# Mutating an antibody Fv against a bacterial nuclear transport factor 2 family protein

Target sequence: MKRIIVILLLVAMPQFSHSQDESAKKELTQLLNDFLEGAGKNDAEMHDRFWAEDLIYTSSSGERFGKKELMDGLSNSEDDSGPDITWSSEDVRVKVYGDMAVVAFRLVGDMDSGEKNSYLNSGTFIKRNGEWKVVNWQATREKAE

Starting Fv: VH: QVQLVQSGAEVKKPGSSVKVSCKASGGDLLSGRISWVRQAPGQGLEWMGWIGPYFDTTNYAQKFQGRVIITADESSNTAYMELNSLKSEDTAVYYCAKSILFLSKGSLDGPILIPGIWGQGTMVTVSS VL: DIVLTQTPLSLPVSLGDQASISCRSSQSLLEEDGENSLHWYLQKPGQSPKLLIYKASKRASGVPDRFSGSGSGTDFTLKISRVEAEDLGVYFCSQTTLGSRVTFGAGTKLELK

Predicted complex (target, then binder):
Amino acid sequence: MKRIIVILLLVAMPQFSHSQDESAKKELTQLLNDFLEGAGKNDAEMHDRFWAEDLIYTSSSGERFGKKELMDGLSNSEDDSGPDITWSSEDVRVKVYGDMAVVAFRLVGDMDSGEKNSYLNSGTFIKRNGEWKVVNWQATREKAE
Amino acid sequence: QVQLVQSGAEVKKPGSSVKVSCKASGGDLLSGRISWVRQAPGQGLEWMGWIGPYFDTTNYAQKFQGRVIITADESSNTAYMELNSLKSEDTAVYYCAKSILFLSKGSLDGPILIPGIWGQGTMVTVSS
Amino acid sequence: DIVLTQTPLSLPVSLGDQASISCRSSQSLLEEDGENSLHWYLQKPGQSPKLLIYKASKRASGVPDRFSGSGSGTDFTLKISRVEAEDLGVYFCSQTTLGSRVTFGAGTKLELK
């Protein structure tokens, strides 16, 4: 009985790992999409939830900064008259490595003018205290065709 | 909230060097881009260069390439600008400036870093 | 390097006047996101520069609404609807188009007649 239970647990380990990975992929995809929806409104709570305290952010213009600069930036920009941009994701790929994950996706911004911007983004997430947060974020402007 | 305090005025002879310090308080210098900008008497602002976040890169204006060295020290929360081979035309007030981030409403990948927090300036006089 | 040309270099005014300052860039400052990397500073006598306007038209925190910026591409304007004594000083336009480089216009001195 005890030896059979041990063998069954060992055979089931790949199944549990796959199930945990699929759950993490679903959670991370939902987190990303919720963040993109909130980002169009410069939602400070959404930014605070999404970024880790040790974030390294590399912008598509080649600027580098951390979470403190991002959070201060929301306060420095008191004017609510920013452009109306609808953000969405395409081609989302998630690779899970235990409490780390890489999320790569196409970021699409649709402007009221009809103008459309796209970027190829990559984020590295770490799960700490039950929460996924971004520790590395990099954007590259996608070539226009 | 972040404040930048610079070292005091200096009088230098031609051919010598000067090293101006810029200490941050109320925040971390490490995570910001620090520019050095000078202003000769009665003249405009002239960008000299910057040291990047986490002090891992520098960029110098071509006019100062080879004469300026910008460094920083994490433990003292201080940036430095050293200008070598001083000439009388280097007489100026030297400012350090930390870039701050501006994020327009609705802009996800449009953050911009603009020099926004300035030190009080350091007068450097070069005369024989 | 991008050259910024300000006009006029000196602008005498009376308090309460409208003032208008131009900045012309040797290259377009219009970025791919539809924003312009052109900024305005005020340096009051004996003080460090203070940021007023960023991305051509957006007021920095704490800047009064009598300051407005406009323009796109190569031609930009800063307007003060009613000049107050605290507005006197030298105004500089500045650009950050490449993200790593900063250049300044020569300045426009706003002074009493």
């Amino acid at each position: 009985m005890k030896r059979i239970i041990v063998i069954l647990l060992l055979v089931a380990m790949p199944q549990f790992s796959h199930s945990q990975d699929e759950s993490a992929k679903k959670e991370l995809t939902q987190l990303l999409n919720d963040f993109l929806e909130g980002a169009g409104k410069n939602d400070a709570e959404m930014h605070d939830r999404f970024w880790a305290e040790d974030l390294i952010y590399t912008s598509s213009s080649g600027e580098r900064f951390g979470k403190k600069e991002l959070m201060d930036g929301l306060s420095n920009s008191e004017d609510d008259s920013g452009p109306d941009i609808t953000w969405s994701s395409e081609d989302v790929r998630v690779k899970v490595y235990g409490d780390m994950a890489v999320v790569a996706f196409r970021l699409v911004g649709d402007m009221d003018s009809g103008e459309k911007n796209s970027y190829l983004n990559s984020g590295t997430f770490i799960k700490r205290n039950g929460e996924w947060k971004v520790v590395n974020w990099q954007a590259t402007r996608e070539k226009a065709e | 909230q972040v404040q930048l305090v610079q070292s005091g005025a200096e009088v230098k002879k031609p051919g010598s060097s000067v090293k101006v310090s810029c200490k941050a308080s109320g925040g971390d210098l490490l995570s910001g881009r620090i520019s050095w900008v000078r202003q000769a008497p009665g003249q405009g602002l002239e960008w000299m260069g910057w040291i990047g976040p986490y002090f891992d890169t520098t960029n110098y204006a071509q006019k100062f390439q080879g004469r300026v060295i910008i460094t920083a020290d994490e433990s003292s929360n201080t940036a430095y600008m050293e200008l070598n081979s001083l000439k009388s035309e280097d007489t100026a007030v030297y400012y350090c400036a930390k870039s701050i981030l501006f994020l327009s409403k609705g802009s996800l990948d449009g953050p911009i870093l603009i020099p926004g927090i300035w030190g009080q300036g350091t007068m450097v006089t070069v005369s024989s | 390097d991008i050259v910024l040309t300000q006009t006029p270099l000196s602008l005498p005014v009376s308090l309460g006047d409208q003032a208008s300052i131009s900045c012309r860039s040797s290259q377009s400052l219009l970025e791919e996101d539809g924003e312009n990397s052109l900024h305005w500073y005020l340096q009051k006598p004996g003080q460090s520069p203070k940021l007023l306007i960023y991305k051509a038209s957006k007021r920095a925190s704490g800047v009064p609404d009598r300051f407005s910026g406009s323009g796109s591409g190569t031609d930009f304007t800063l307007k003060i609807s009613r000049v107050e004594a605290e507005d006197l000083g030298v105004y500089f336009c500045s650009q950050t188009t490449l993200g790593s480089r900063v250049t300044f216009g020569a300045g426009t001195k706003l002074e009493l007649k």

Antibody residues carry the prefix H: (heavy) or L: (light), target residues have none, and numbering is sequential along each chain. All structures and binding effects here are computed, not measured.

The site combines helices, strands and loops. CDR-H3 makes most of the starting contacts, reaching the nonpolar Phe35, Phe65, Leu74 and Trp87. Salt bridges join H:Arg33 to Glu63 and L:Glu32 to Arg141. Each design is compared with the parent sequence, the best so far.

## H:Phe102→Trp, H:Pro111→Phe and H:Leu113→Ile

These CDR-H3 residues rest against Asn76, Phe65 and Glu63, respectively. Predicted binding is essentially unchanged. H:Trp102 adds Ser77 and H:Phe111 adds Tyr57 and Leu70, but H:Ser31 loses its hydrogen bond to Glu69, possibly offsetting the extra packing.

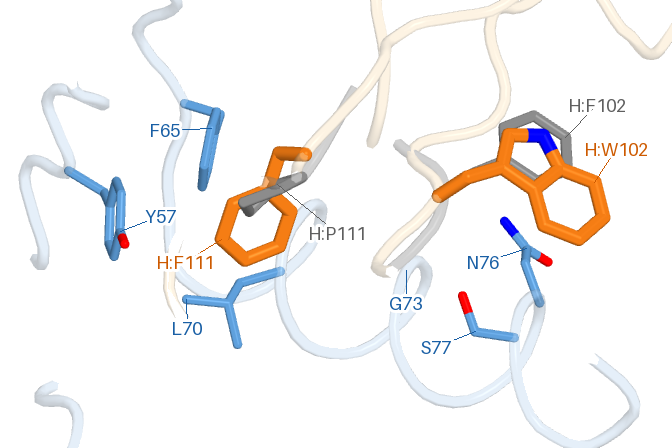
H:Pro111→Phe and H:Phe102→Trp near Tyr57, Phe65 and Asn76, with old side chains gray, new ones orange and target residues blue. Throughout, dashed lines are the polar contacts of just the one model drawn; the discussion ignores those that don't recur across predictions.

## L:Ser61→Asn

This CDR-L2 serine grazes Asn76. The mutation is computed to be neutral. Asparagine meets Asn76 and hydrogen-bonds to the Ser75 backbone, perhaps merely replacing bonds to water.

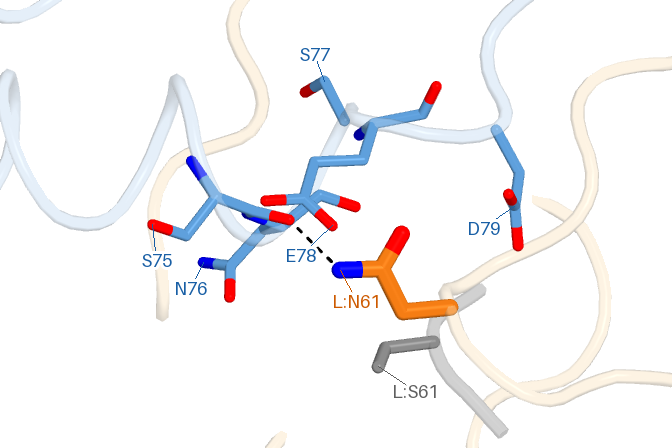
L:Ser61→Asn near Ser75 and Asn76.

## H:Tyr54→Ile

In CDR-H2, the tyrosine lightly contacts Leu55 and Gly66. Predicted affinity holds steady. Isoleucine lies against Arg64 and Phe65 while the H:Ser31 bond to Glu69 disappears, suggesting an even trade.

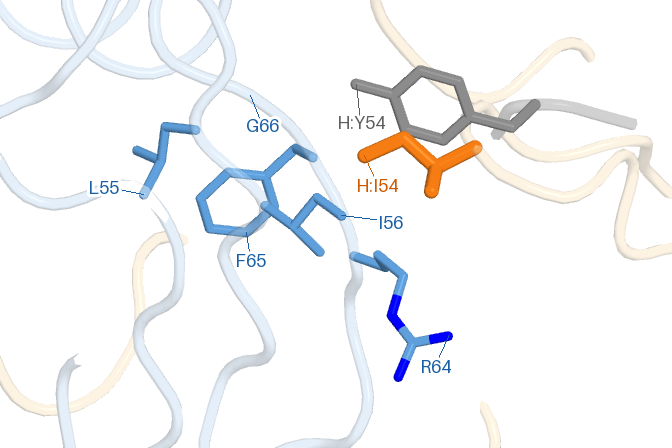
H:Tyr54→Ile near Leu55, Arg64 and Phe65.

## H:Ile100→Met, H:Phe102→Ile and H:Ser104→Thr

In CDR-H3, H:Ile100 skims Asn76, H:Phe102 leans on it, and the H:Ser104 backbone bonds to Asn42. The design is predicted to bind worse. No reliable complex emerges to explain why. The new β-branched side chains might strain the loop, but no mutation can be singled out.

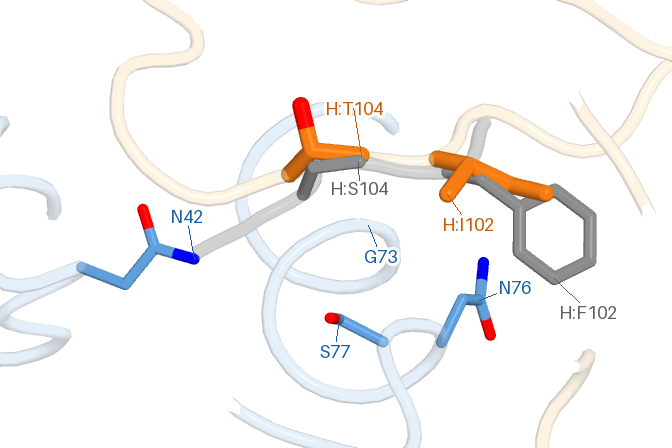
H:Phe102→Ile and H:Ser104→Thr near Asn42 and Asn76.

## H:Ser31→Glu

This CDR-H1 serine hydrogen-bonds to Glu69. Predicted binding stays about the same. Glutamate contacts Lys68 instead, so one interaction may substitute for the other.

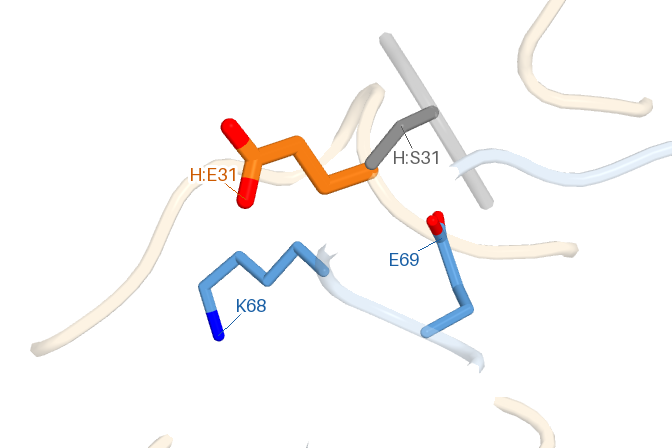
H:Ser31→Glu near Lys68 and Glu69.

## L:Ser100→Thr

The CDR-L3 serine has no lasting target contact. The change is computed to be neutral. Threonine has none either, which probably explains the result, although H:Ser31 again releases Glu69.

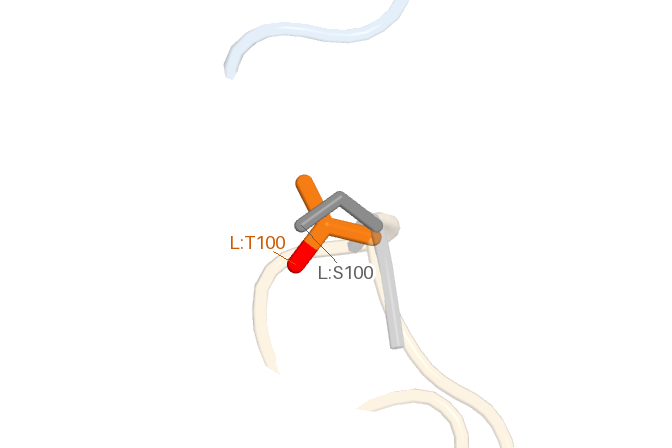
L:Ser100→Thr, with no target residue close enough to draw.

## H:Ser107→Ile

This CDR-H3 serine brushes Asn42, Ile85 and Trp87. Predicted affinity is about level. Isoleucine reaches His47, Trp51, Tyr57 and Leu70, and its backbone bonds to Tyr57. H:Gly106 loses its backbone bond to Trp87, so rearrangement may cancel the gain.

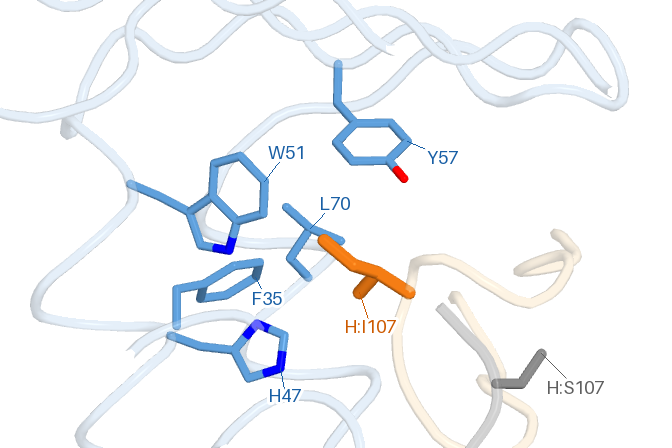
H:Ser107→Ile near His47, Trp51 and Tyr57, with the old binder overlaid on the new pose.

## H:Asp56→Asn, H:Leu108→Ile and L:Glu35→Phe

H:Leu108 sits among Phe35, Ala39, Trp87 and Leu107. L:Glu35 in CDR-L1 grazes Pro83, and H:Asp56 in CDR-H2 has no stable partner. Predicted binding is unchanged. H:Ile108 exchanges Phe35 for Leu36, L:Phe35 rests on Pro83, and H:Asn56 remains unengaged. The pocket seems to accept either aliphatic shape.

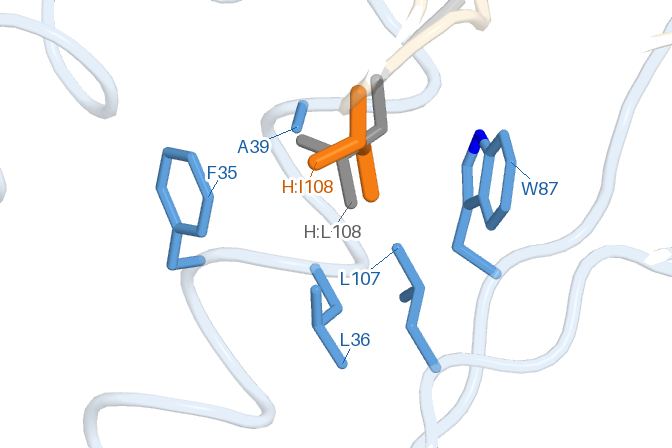
H:Leu108→Ile near Phe35, Leu36 and Trp87.

## H:Gly32→Lys, H:Phe102→Asn and L:Tyr54→His

H:Gly32 in CDR-H1 just reaches Glu69, H:Phe102 lies against Asn76, and framework L:Tyr54 skims Asn76 and Ser77. The design is far less likely to bind, by the model. Its placement is too uncertain to assign contacts. Both designs that remove the aromatic ring at H:102 fare worse, hinting that it matters, though neither isolates it.

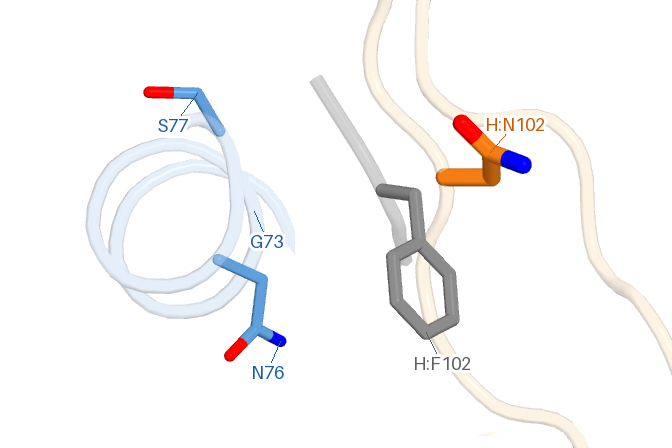
H:Phe102→Asn near Gly73, Asn76 and Ser77.

## H:Gly106→Arg

This CDR-H3 glycine bonds through its backbone to Gly40, Asn42 and Trp87. Predicted affinity increases greatly, and the design becomes the parent sequence.

Arginine forms a salt bridge with Asp80, hydrogen-bonds to the Pro83 backbone, and lies along Gly82, Pro83, Ile85 and Met111. Nearby, H:Leu103 gains a backbone bond to Gly73 and H:Lys105 meets Gly40. Arginine probably suits this acidic loop because its charged tip finds polar partners while its long stem covers nonpolar surface.

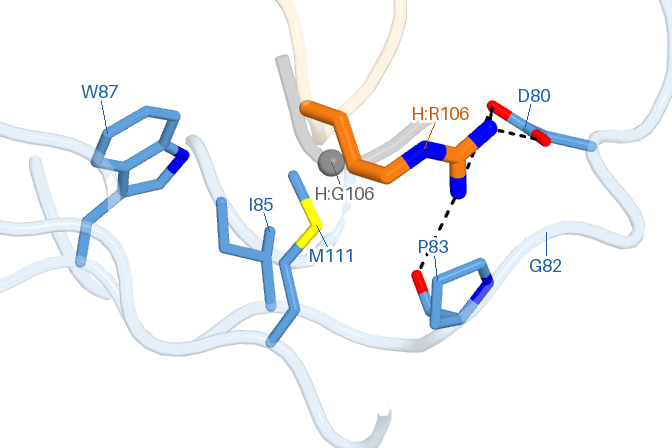
H:Gly106→Arg near Asp80, Pro83 and Met111, with the old binder overlaid on the new pose.

## H:Asp109→Asn

In CDR-H3, the aspartate hydrogen-bonds to Ser60, Asn121 and Trp137 and touches Leu107, Tyr119 and Ala139. The mutation is computed to be favorable and is carried forward.

Asparagine keeps those bonds. It and H:Leu108 lose contact with Leu107, while H:Leu113 gains Phe65. With such similar contacts, the likely benefit is that a neutral amide costs less than a carboxylate to withdraw from water.

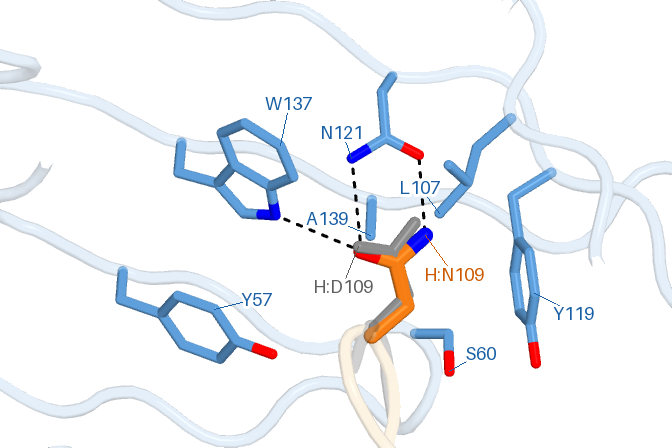
H:Asp109→Asn near Ser60, Tyr119, Asn121 and Trp137.

## H:Lys105→Arg

This CDR-H3 lysine pairs with Asp84, touches Gly40 and Ile85, and bonds through its backbone to Trp87. Predicted binding is unchanged. Arginine adds Lys41, Asn42 and a salt bridge to Asp80 but leaves Ile85. Lysine may already supply the useful charge.

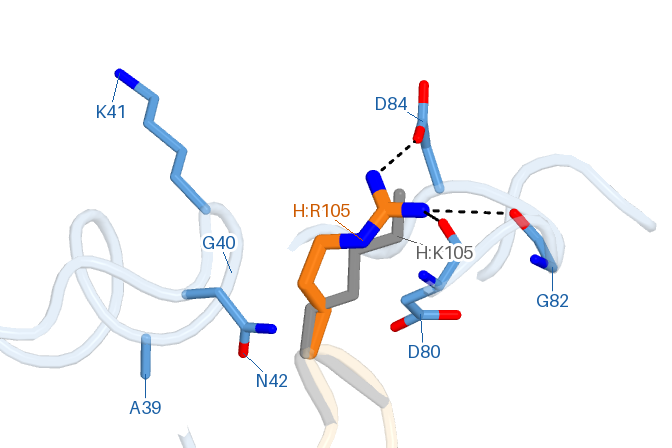
H:Lys105→Arg near Asn42, Asp80 and Asp84.

## L:Tyr54→Asp

The framework tyrosine makes only glancing contact with Asn76 and Ser77. Predicted affinity stays level. Aspartate finds no consistent partner, suggesting that this position contributes little.

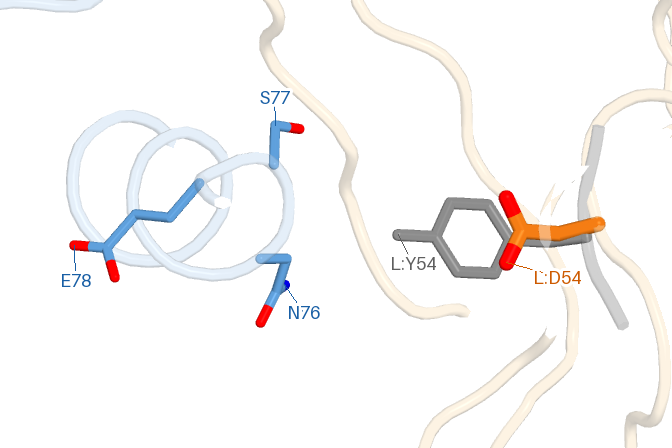
L:Tyr54→Asp near Asn76, Ser77 and Glu78.

## H:Pro53→Asp

This CDR-H2 proline brushes Arg64. The mutation is computed to be neutral. Aspartate settles against Arg64 and L:Glu32 bonds to Ser60, but H:Leu103 loses Leu70 and H:Leu113 loses Phe65, plausibly balancing the gains.

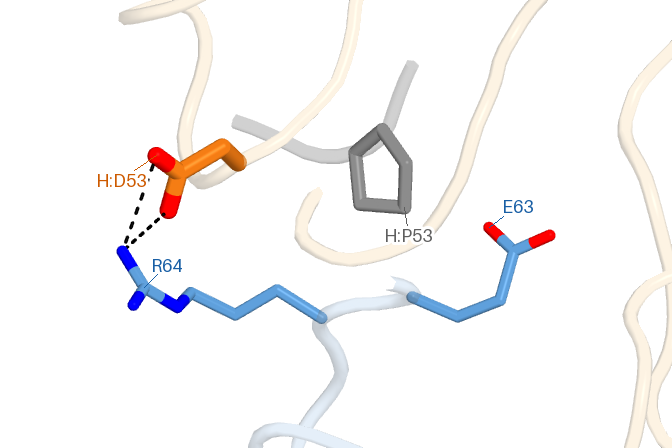
H:Pro53→Asp near Glu63 and Arg64.

## H:Gly52→His, H:Asn109→Pro and L:Glu32→Ser

H:Gly52 in CDR-H2 has no persistent contact, H:Asn109 bonds to Ser60, Asn121 and Trp137, and L:Glu32 in CDR-L1 pairs with Arg141. Predicted binding is improved, and all three mutations enter the parent sequence.

H:His52 hydrogen-bonds to Glu69. H:Pro109 gives up Asn121 and Trp137 but keeps the backbone bonds to Ser60 and nestles against Trp87, Leu107 and Tyr119. L:Ser32 touches Arg141 without a salt bridge, and the H:Pro111 backbone gains a bond to Ser61. Proline fits the idea that H:109 prefers an uncharged residue, and it may stiffen the loop, but the credit cannot be divided.

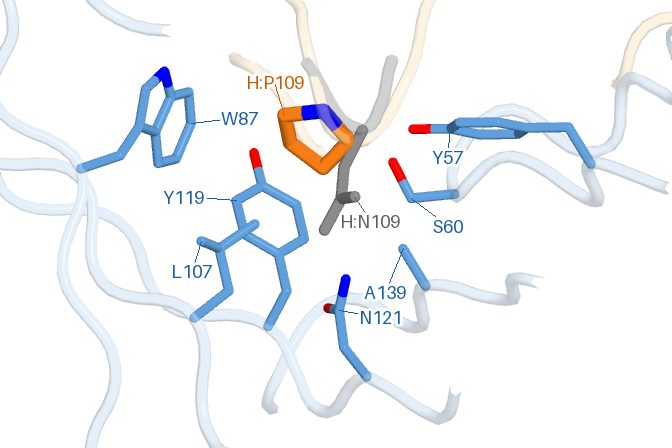
H:Asn109→Pro near Ser60, Trp87, Leu107 and Tyr119.

## H:Gly110→Ala

This CDR-H3 glycine skims Ser59, Ser60 and Ser61. The design is about as likely to bind, by the model. Alanine touches them just as lightly, so its methyl group apparently adds little. Elsewhere, H:Tyr54 gains Asp54 and H:Pro111 loses its Ser61 bond.

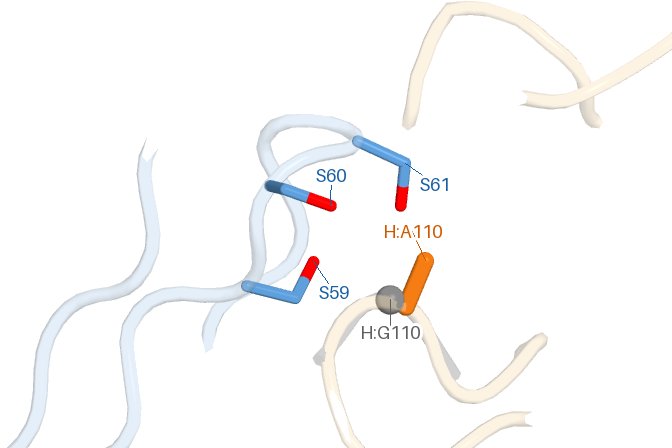
H:Gly110→Ala near Ser59, Ser60 and Ser61.

## H:Leu103→Phe, H:Gly110→Asp and H:Leu113→Ile

H:Leu103 contacts Leu70, Gly73, Leu74 and Ser77, H:Gly110 grazes Ser59 through Ser61, and H:Leu113 holds Glu63. Predicted affinity decreases. Phenylalanine adds His47, Tyr57 and Phe65, and aspartate pairs with Arg141, but backbone bonds to Ser77 and Glu63 vanish. Those losses, or the cost of burying a charge, may outweigh the additions, though the mutations' effects cannot be separated.

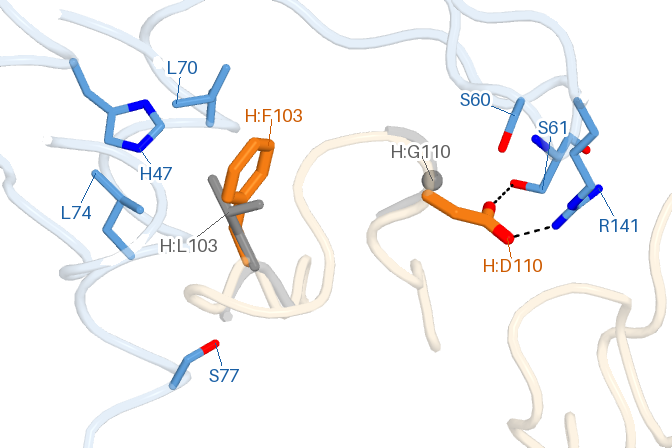
H:Leu103→Phe and H:Gly110→Asp near His47, Leu70 and Arg141.

## The resulting Fv

Best design overall: VH: QVQLVQSGAEVKKPGSSVKVSCKASGGDLLSGRISWVRQAPGQGLEWMGWIHPYFDTTNYAQKFQGRVIITADESSNTAYMELNSLKSEDTAVYYCAKSILFLSKRSLPGPILIPGIWGQGTMVTVSS VL: DIVLTQTPLSLPVSLGDQASISCRSSQSLLESDGENSLHWYLQKPGQSPKLLIYKASKRASGVPDRFSGSGSGTDFTLKISRVEAEDLGVYFCSQTTLGSRVTFGAGTKLELK

It carries H:Gly52→His, H:Gly106→Arg, H:Asp109→Pro (by way of asparagine) and L:Glu32→Ser, and is predicted to bind far better than the starting Fv, with a confidently modelled interface.

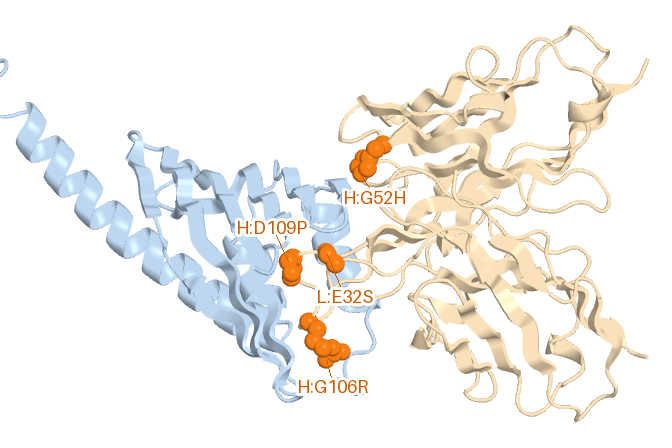
The final complex, with the target pale blue, the binder pale orange and side chains that differ from the start as orange spheres.

## What this target wants

The predictions favor an interface carried by CDR-H3. The clearest preferences are arginine at H:106, beside the target's acidic loop, and an uncharged residue at H:109 that preserves the backbone bonds to Ser60. The favored design also keeps leucines at H:101 and H:103 against the helix around Gly73, an aromatic ring at H:102, a positive charge at H:105, and an aliphatic residue at H:108 by Trp87. Outside that loop, H:Arg33 and H:His52 offer partners to Glu63 and Glu69.

The predictions discourage combinations that remove the H:102 ring or sacrifice the backbone bonds at H:103 and H:113, although both warnings rest on grouped mutations. Extra contacts alone often leave predicted binding unchanged.